The target is a putative NAD(P)H nitroreductase from Paenibacillus.

Target sequence: MSIASIIRERRSIHEFNDKPVDRSLVLQLLNDAVWAPNHGLREPWRFIYAEGEGKARIVNGLLTILDKTKLRDATPEQRQKFEEHLMHVPAYLHVVMPEDPRPNIWQEDLEAVSALIQNFQLLGWEHGLGMLWHTGDYIYNKQYREMVGVQPGEKLVGVIRVGYFDDAPKARPRTSAEQLFTVIDQ

Starting minibinder sequence: GLEEKINSIFIDALIFFDMKGYGPNGEEPTEEDIVEISIKFFRDKGVYVTDSLLERIKESAEEIANEIR

All structures and effects on binding described here are computed, not measured.

## Mutant 1: Phe17Asp, Asp18Leu, Glu27Leu

Checked in silico, Phe17Asp with Asp18Leu and Glu27Leu looks like a major downgrade. In the starting binder, Asp18 on helix 1 hydrogen-bonds to target His85 and His134 and pairs with Arg161, while loop residue Glu27 pairs with target Arg11 and Arg174. Phe17 only grazes target His14. The mutant cannot be placed reliably. Removing carboxylates from basic surroundings is a plausible cause, though no single mutation can be blamed.

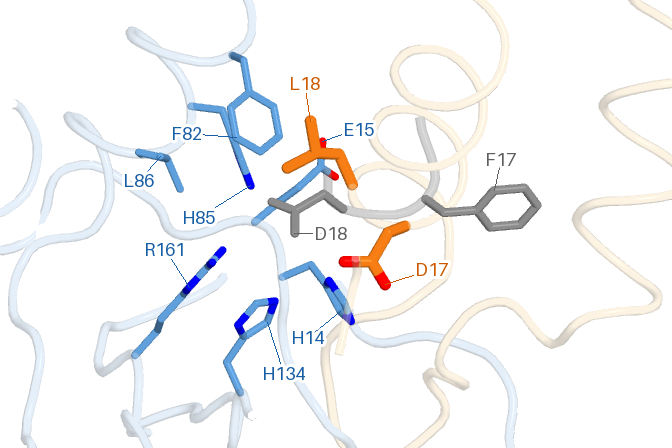
Asp18Leu and Phe17Asp laid onto the earlier pose, with old side chains gray, new ones orange, and target residues, including His85, His134 and Arg161, blue. Each close-up shows one of several predicted models, with close polar atoms joined by dashes; the description keeps to bonds found in a majority of the models.

## Mutant 2: Ile11Asn, Glu28Pro, Glu67Lys

For the complex, the Ile11Asn, Glu28Pro and Glu67Lys variant is predicted to reduce affinity sharply. Originally, binder Ile11 rests against target Asp73, Ala74 and Gln78, Glu28 hydrogen-bonds to target Ser12 and Arg172, and Glu67 pairs with target Lys70. No dependable binding mode emerges for the mutant. Lost hydrophobic packing, a constrained loop and a reversed charge could each contribute.

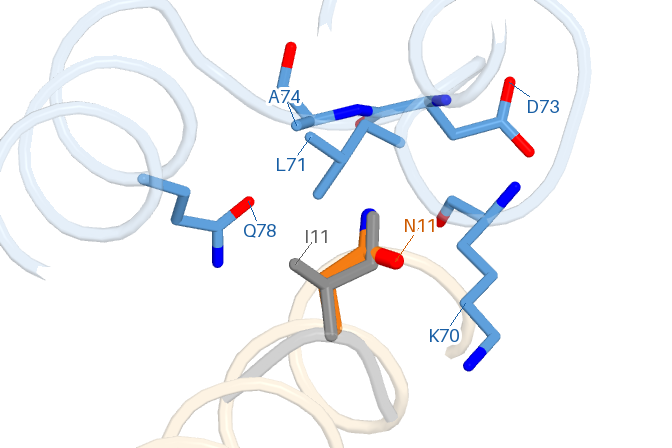
Ile11Asn beside target Asp73, Ala74 and Gln78.

## Mutant 3: Ser8Gln

Ser8Gln: a much better predicted binder, and the new incumbent. On helix 1, serine contacts only target Gln78. Glutamine keeps the backbone hydrogen bond there, lies against target Thr75 and bonds to the backbone of Asp73. Binder Glu4 and Asn7 also settle against target Asp73, and Ile11 against target Leu71. The longer polar side chain appears to suit the distance to this target loop.

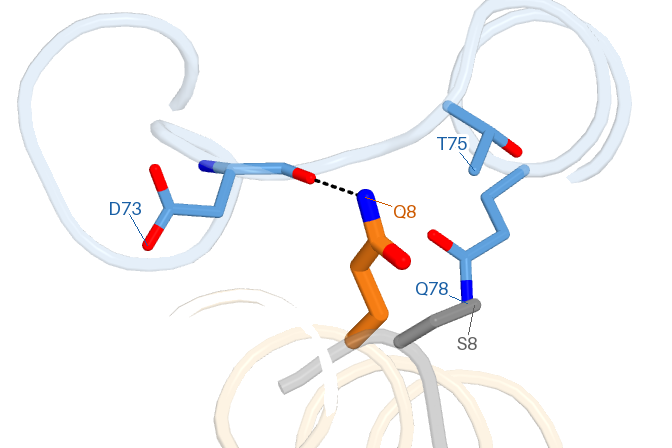
Ser8Gln with target Asp73, Thr75 and Gln78.

## Mutant 4: Asn7Arg, Gln8Thr, Gly26Asp

The combination of Asn7Arg, Gln8Thr and Gly26Asp badly hurts predicted binding. Arg7 loses its hold on target Asp73, and Thr8 keeps only the backbone bond to target Gln78. The binder shifts, with Asp26 trading glycine's backbone bond to target Lys170 for salt bridges to Arg10 and Arg174. The new ion pairs apparently fail to repay what is lost.

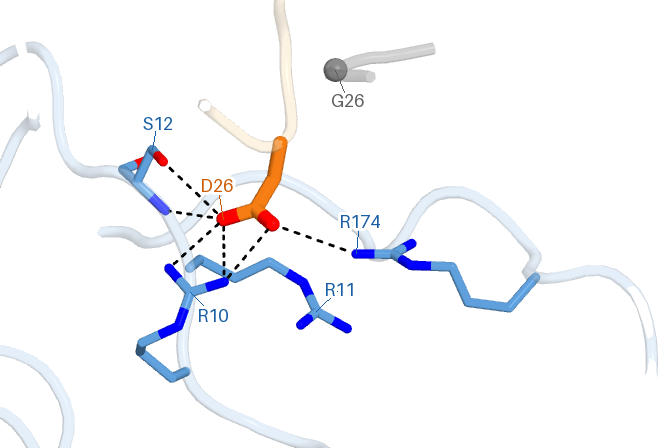
Gly26Asp near target Arg10, Ser12 and Arg174, with the old binder laid onto the new pose.

## Mutant 5: Gly26Ile

If we introduce Gly26Ile, we expect far looser binding. The backbone hydrogen bond to target Lys170 disappears, and isoleucine merely brushes Pro169, Lys170 and Arg172. Binder Tyr22 also leaves target Pro169. Glycine probably permits a loop conformation that a β-branched residue resists.

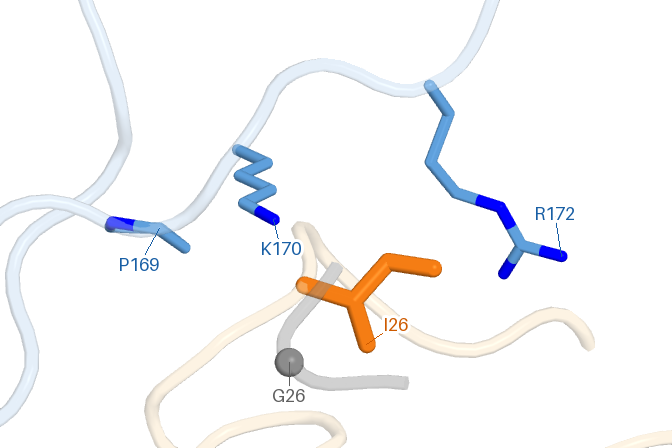
Gly26Ile alongside target Pro169, Lys170 and Arg172.

## Mutant 6: Gln8His

Tested in silico, Gln8His looks like a severe downgrade. Histidine reproduces glutamine's contacts with target Asp73, Thr75 and Gln78, so those do not explain the result. Nearby, binder Glu4 and Asn7 stop packing against target Asp73, and Ile11 leaves target Leu71. The rigid ring may seat the helix less well.

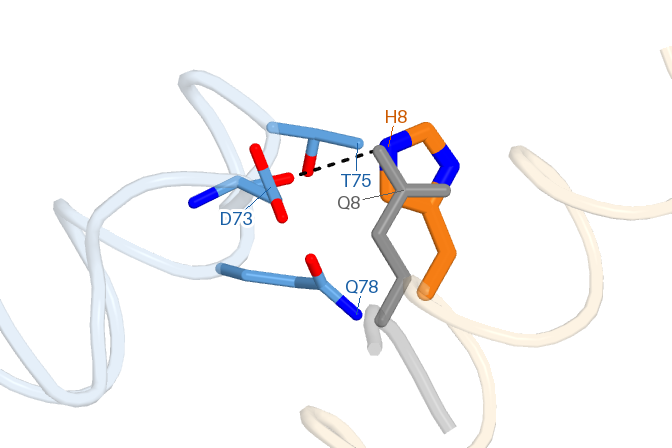
Gln8His with target Asp73, Thr75 and Gln78.

## Mutant 7: Asp33Pro

In the modelled complex, Asp33Pro is roughly affinity-neutral, and it is not carried forward. On helix 2, a salt bridge to target Arg172 gives way to packing against the same residue, while binder Glu28 gains contact with that arginine. The ion pair seems dispensable when other contacts replace it.

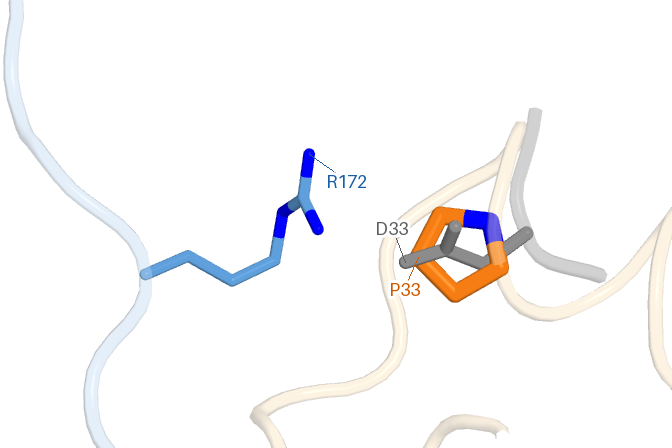
Asp33Pro beside target Arg172.

## Mutant 8: Tyr22Gln, Glu28Leu, Glu67Asp

Tyr22Gln, Glu28Leu and Glu67Asp: a worse predicted binder. Gln22 gives up tyrosine's packing against target Ala168 and Pro169, and Leu28 loses contact with target Arg11 and Lys170. Asp67 keeps the salt bridge to target Lys70 but lies near the like charge of Asp137. Both a looser binder loop and repulsion may contribute.

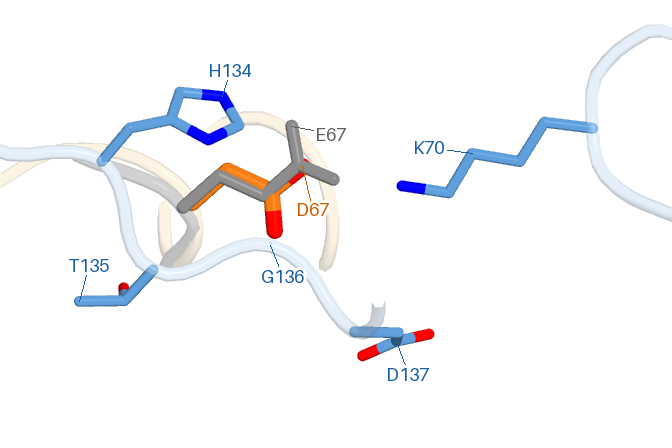
Glu67Asp among target Lys70, Thr135 and Asp137.

## Mutant 9: Leu14Lys, Gly26Leu, Arg69Tyr

Together, Leu14Lys, Gly26Leu and Arg69Tyr greatly hurt computed binding. Binder Leu14 lies against target Lys70, whereas lysine, perhaps repelled, scarcely reaches it. Leu26 loses the backbone bond to target Lys170. The terminal Tyr69 abandons backbone pairing with target Trp133 to lean on Lys70, and the binder shifts. With three regions disturbed, the cost cannot be apportioned.

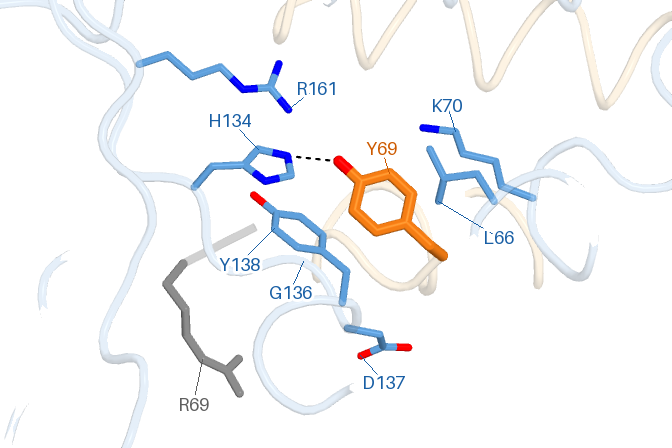
Arg69Tyr near target Lys70, His134 and Tyr138, with the old binder laid onto the new pose.

## Mutant 10: Gln8Asn

If we introduce Gln8Asn, the prediction is much looser binding. Asparagine still bonds to the backbone of target Asp73 but no longer lies against Thr75. Binder Glu4 loses its packing against target Asp73, and Phe17 its backbone bond to target His14. An amide alone seems insufficient without glutamine's extra methylene.

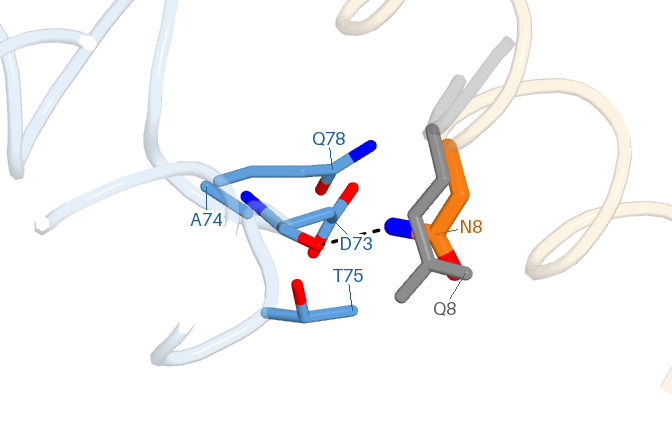
Gln8Asn with target Asp73, Thr75 and Gln78.

## Mutant 11: Phe17Leu, Met19Arg, Arg69Ser

Checked in silico, Phe17Leu with Met19Arg and Arg69Ser looks like a wash, and the incumbent stays. Leu17 preserves the backbone bond to target His14. Arg19 still rests on target His85 but brings positive charge near Lys81, and Ser69 all but loses target Trp133. These apparent drawbacks are either minor or offset in ways the contacts do not reveal.

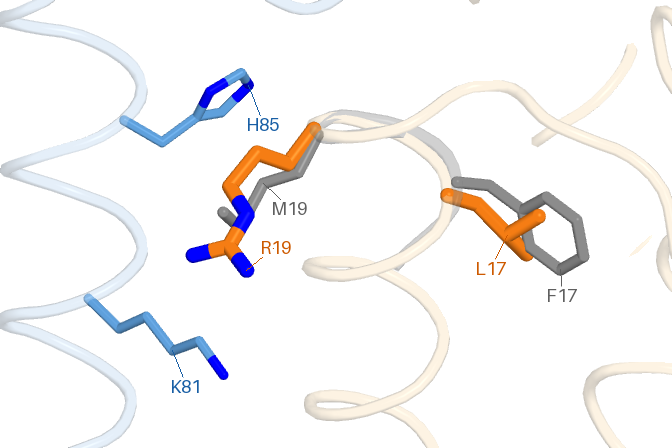
Met19Arg and Phe17Leu with target Lys81 and His85.

## Mutant 12: Asp18Ile

For the bound design, Asp18Ile is predicted to reduce affinity steeply. Isoleucine fits against target Phe82 and His85 but forfeits the hydrogen bonds to His14, His85 and His134 and the salt bridge to Arg161. Binder Leu14, Ile15 and Lys20 lose contacts too. This single mutation suggests that packing cannot replace a carboxylate in this polar site.

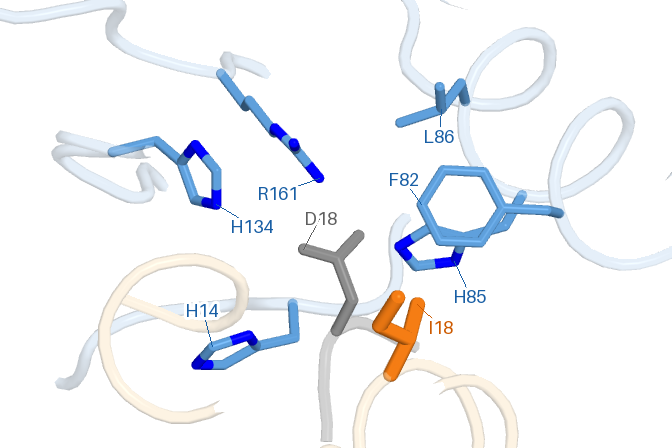
Asp18Ile among target His14, Phe82, His85, His134 and Arg161.

## Mutant 13: Glu28Lys, Asp33Ile, Ile68Arg

Glu28Lys, Asp33Ile and Ile68Arg: a far worse modelled binder. Lys28 loses target Arg11, Pro169 and Lys170, Ile33 cannot pair with target Arg172, and Arg68 leaves target Leu132. Since Asp33Pro is tolerated, the missing salt bridge is unlikely to be the whole cause. Added positive charge facing an arginine-rich surface may matter more.

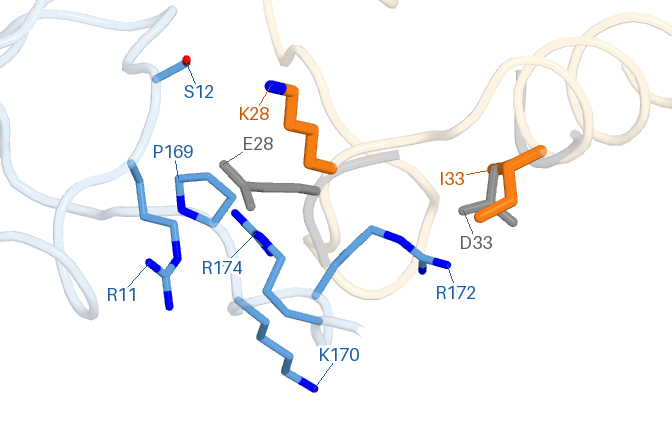
Glu28Lys and Asp33Ile near target Arg11, Lys170 and Arg172.

## Mutant 14: Glu4Asp

The Glu4Asp change substantially hurts predicted binding. Early in helix 1, glutamate lies against target Asp73 despite their like charges, whereas aspartate makes no lasting contact. Binder Asn7 also loses target Asp73, and Gln8 loses target Thr75. The shorter side chain may unsettle this end of the helix.

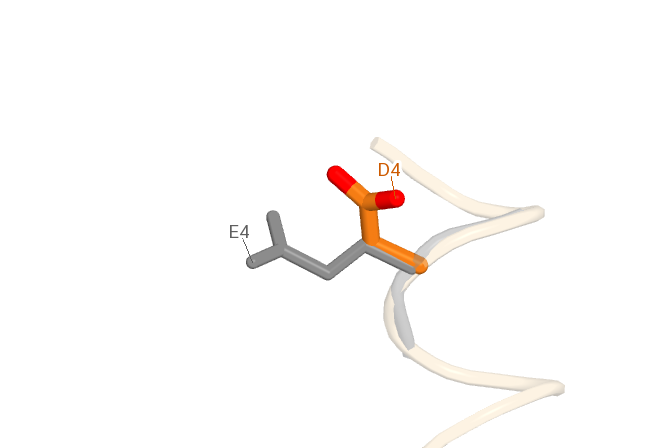
Glu4Asp, with the old binder laid onto the new pose and no target residue close enough to draw.

## Mutant 15: Ile15Trp

If we introduce Ile15Trp, we expect much weaker binding. Isoleucine sits against Gln78, Lys81 and Phe82 on a target helix, and tryptophan keeps only the latter two. Binder Gln8 loses its hydrogen bond to target Asp73, and Asp18 its bond to target His134. The bulky indole probably displaces its neighbors along helix 1.

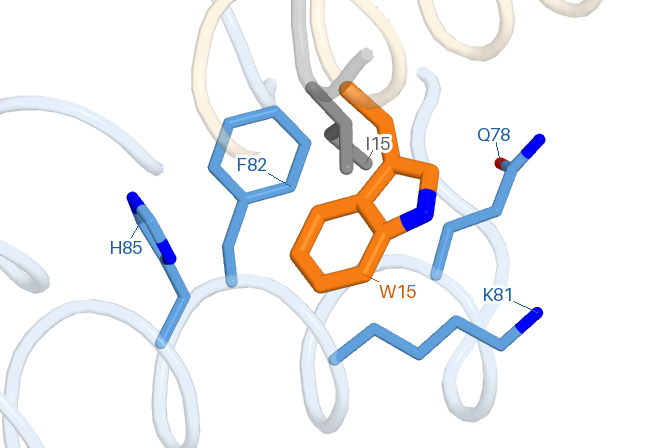
Ile15Trp against target Gln78, Lys81, Phe82 and His85.

## Mutant 16: Ile11Val, Phe17Gln, Arg69Ile

Evaluated in silico, Ile11Val with Phe17Gln and Arg69Ile looks like an upgrade, and all three join Gln8 in the incumbent. Val11 loses target Leu71 but retains Asp73, Ala74 and Gln78. Gln17 keeps the backbone bond to target His14. Ile69 preserves backbone pairing with target Trp133 and adds packing against Thr135, a possible source of the gain, though no mutation is isolated. Binder Glu4, Asn7 and Gln8 each lose a contact with target Asp73, so such losses alone cannot explain the earlier declines.

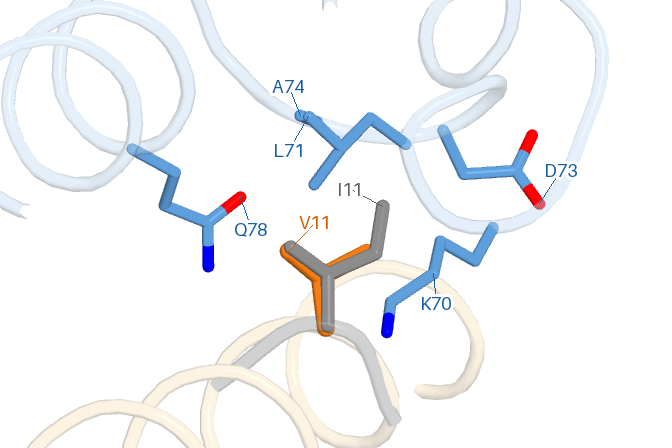
Ile11Val with target Leu71, Asp73, Ala74 and Gln78.

## Mutant 17: Glu27Gln

In the computed complex, Glu27Gln is about affinity-neutral and is not retained. The incumbent's Glu27 forms a salt bridge with target Arg172. Glutamine loses it but stays against target Lys170 and bonds to the backbone of Ala171, apparently a fair exchange.

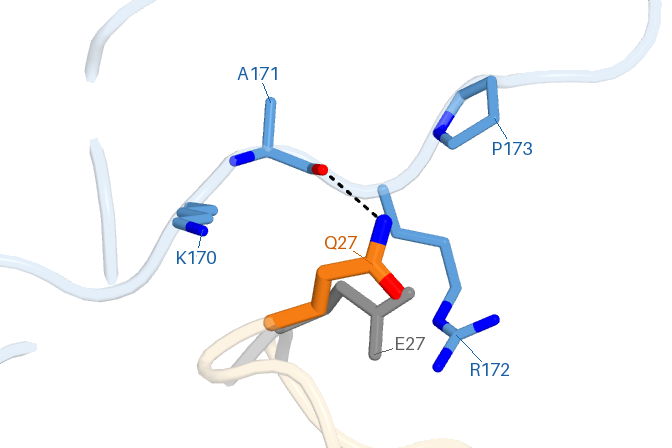
Glu27Gln beside target Lys170, Ala171 and Arg172.

## Mutant 18: Glu67Pro

Glu67Pro: a much worse predicted binder. At the end of helix 3, glutamate pairs with target Lys70 and bonds through its backbone to Thr135. Proline, lacking both the charge and a backbone NH, touches only target Leu132. Binder Ile69 also loses its backbone bond to target Trp133, suggesting that the tail slips out of register.

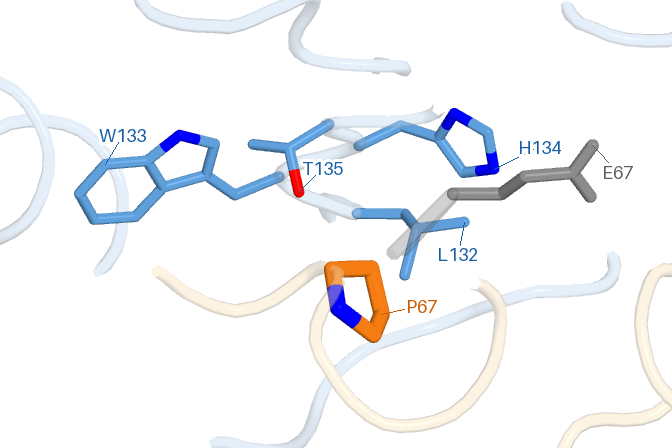
Glu67Pro near target Leu132, Trp133 and Thr135, with the old binder laid onto the new pose.

## What the target asks of a binder

The best design is mutant 16, which carries Ser8Gln, Ile11Val, Phe17Gln and Arg69Ile and is predicted to bind far better than the start.

Final sequence: GLEEKINQIFVDALIFQDMKGYGPNGEEPTEEDIVEISIKFFRDKGVYVTDSLLERIKESAEEIANEII

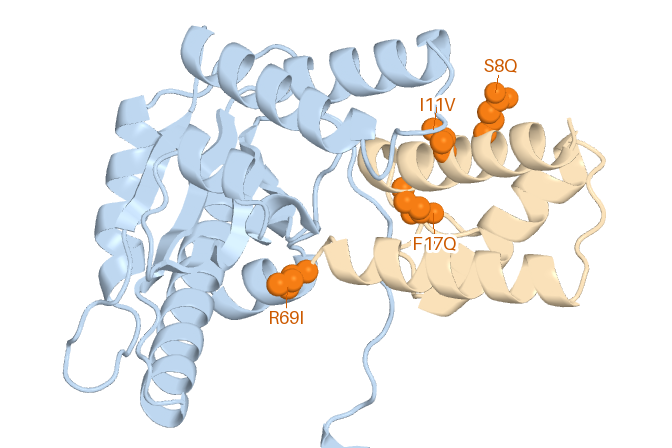
The final complex, with the target pale blue, the binder pale orange and side chains that differ from the start as orange spheres.

On binder helix 1, the predictions favor glutamate over aspartate at position 4, and glutamine over serine, asparagine or histidine at 8. They favor moderately sized aliphatic residues at 11, 14 and 15, and aspartate at 18, facing the target's histidines and Arg161. Position 17 contacts the target through its backbone and accepts varied side chains.

In the binder loop, they favor glycine at 26 and, on evidence from combined mutations only, tyrosine at 22 and glutamate at 28. The charge at either 27 or 33 can be spared. At the C terminus, they favor Glu67 and a tail whose backbone pairs with target Trp133 and Thr135, with isoleucine at 68 and 69 in the best design.

They disfavor a large aromatic at 15, a hydrophobic residue at 18, bulk at 26, proline at 67 and, more tentatively, added positive charge facing target Lys70 or the arginine-rich loops.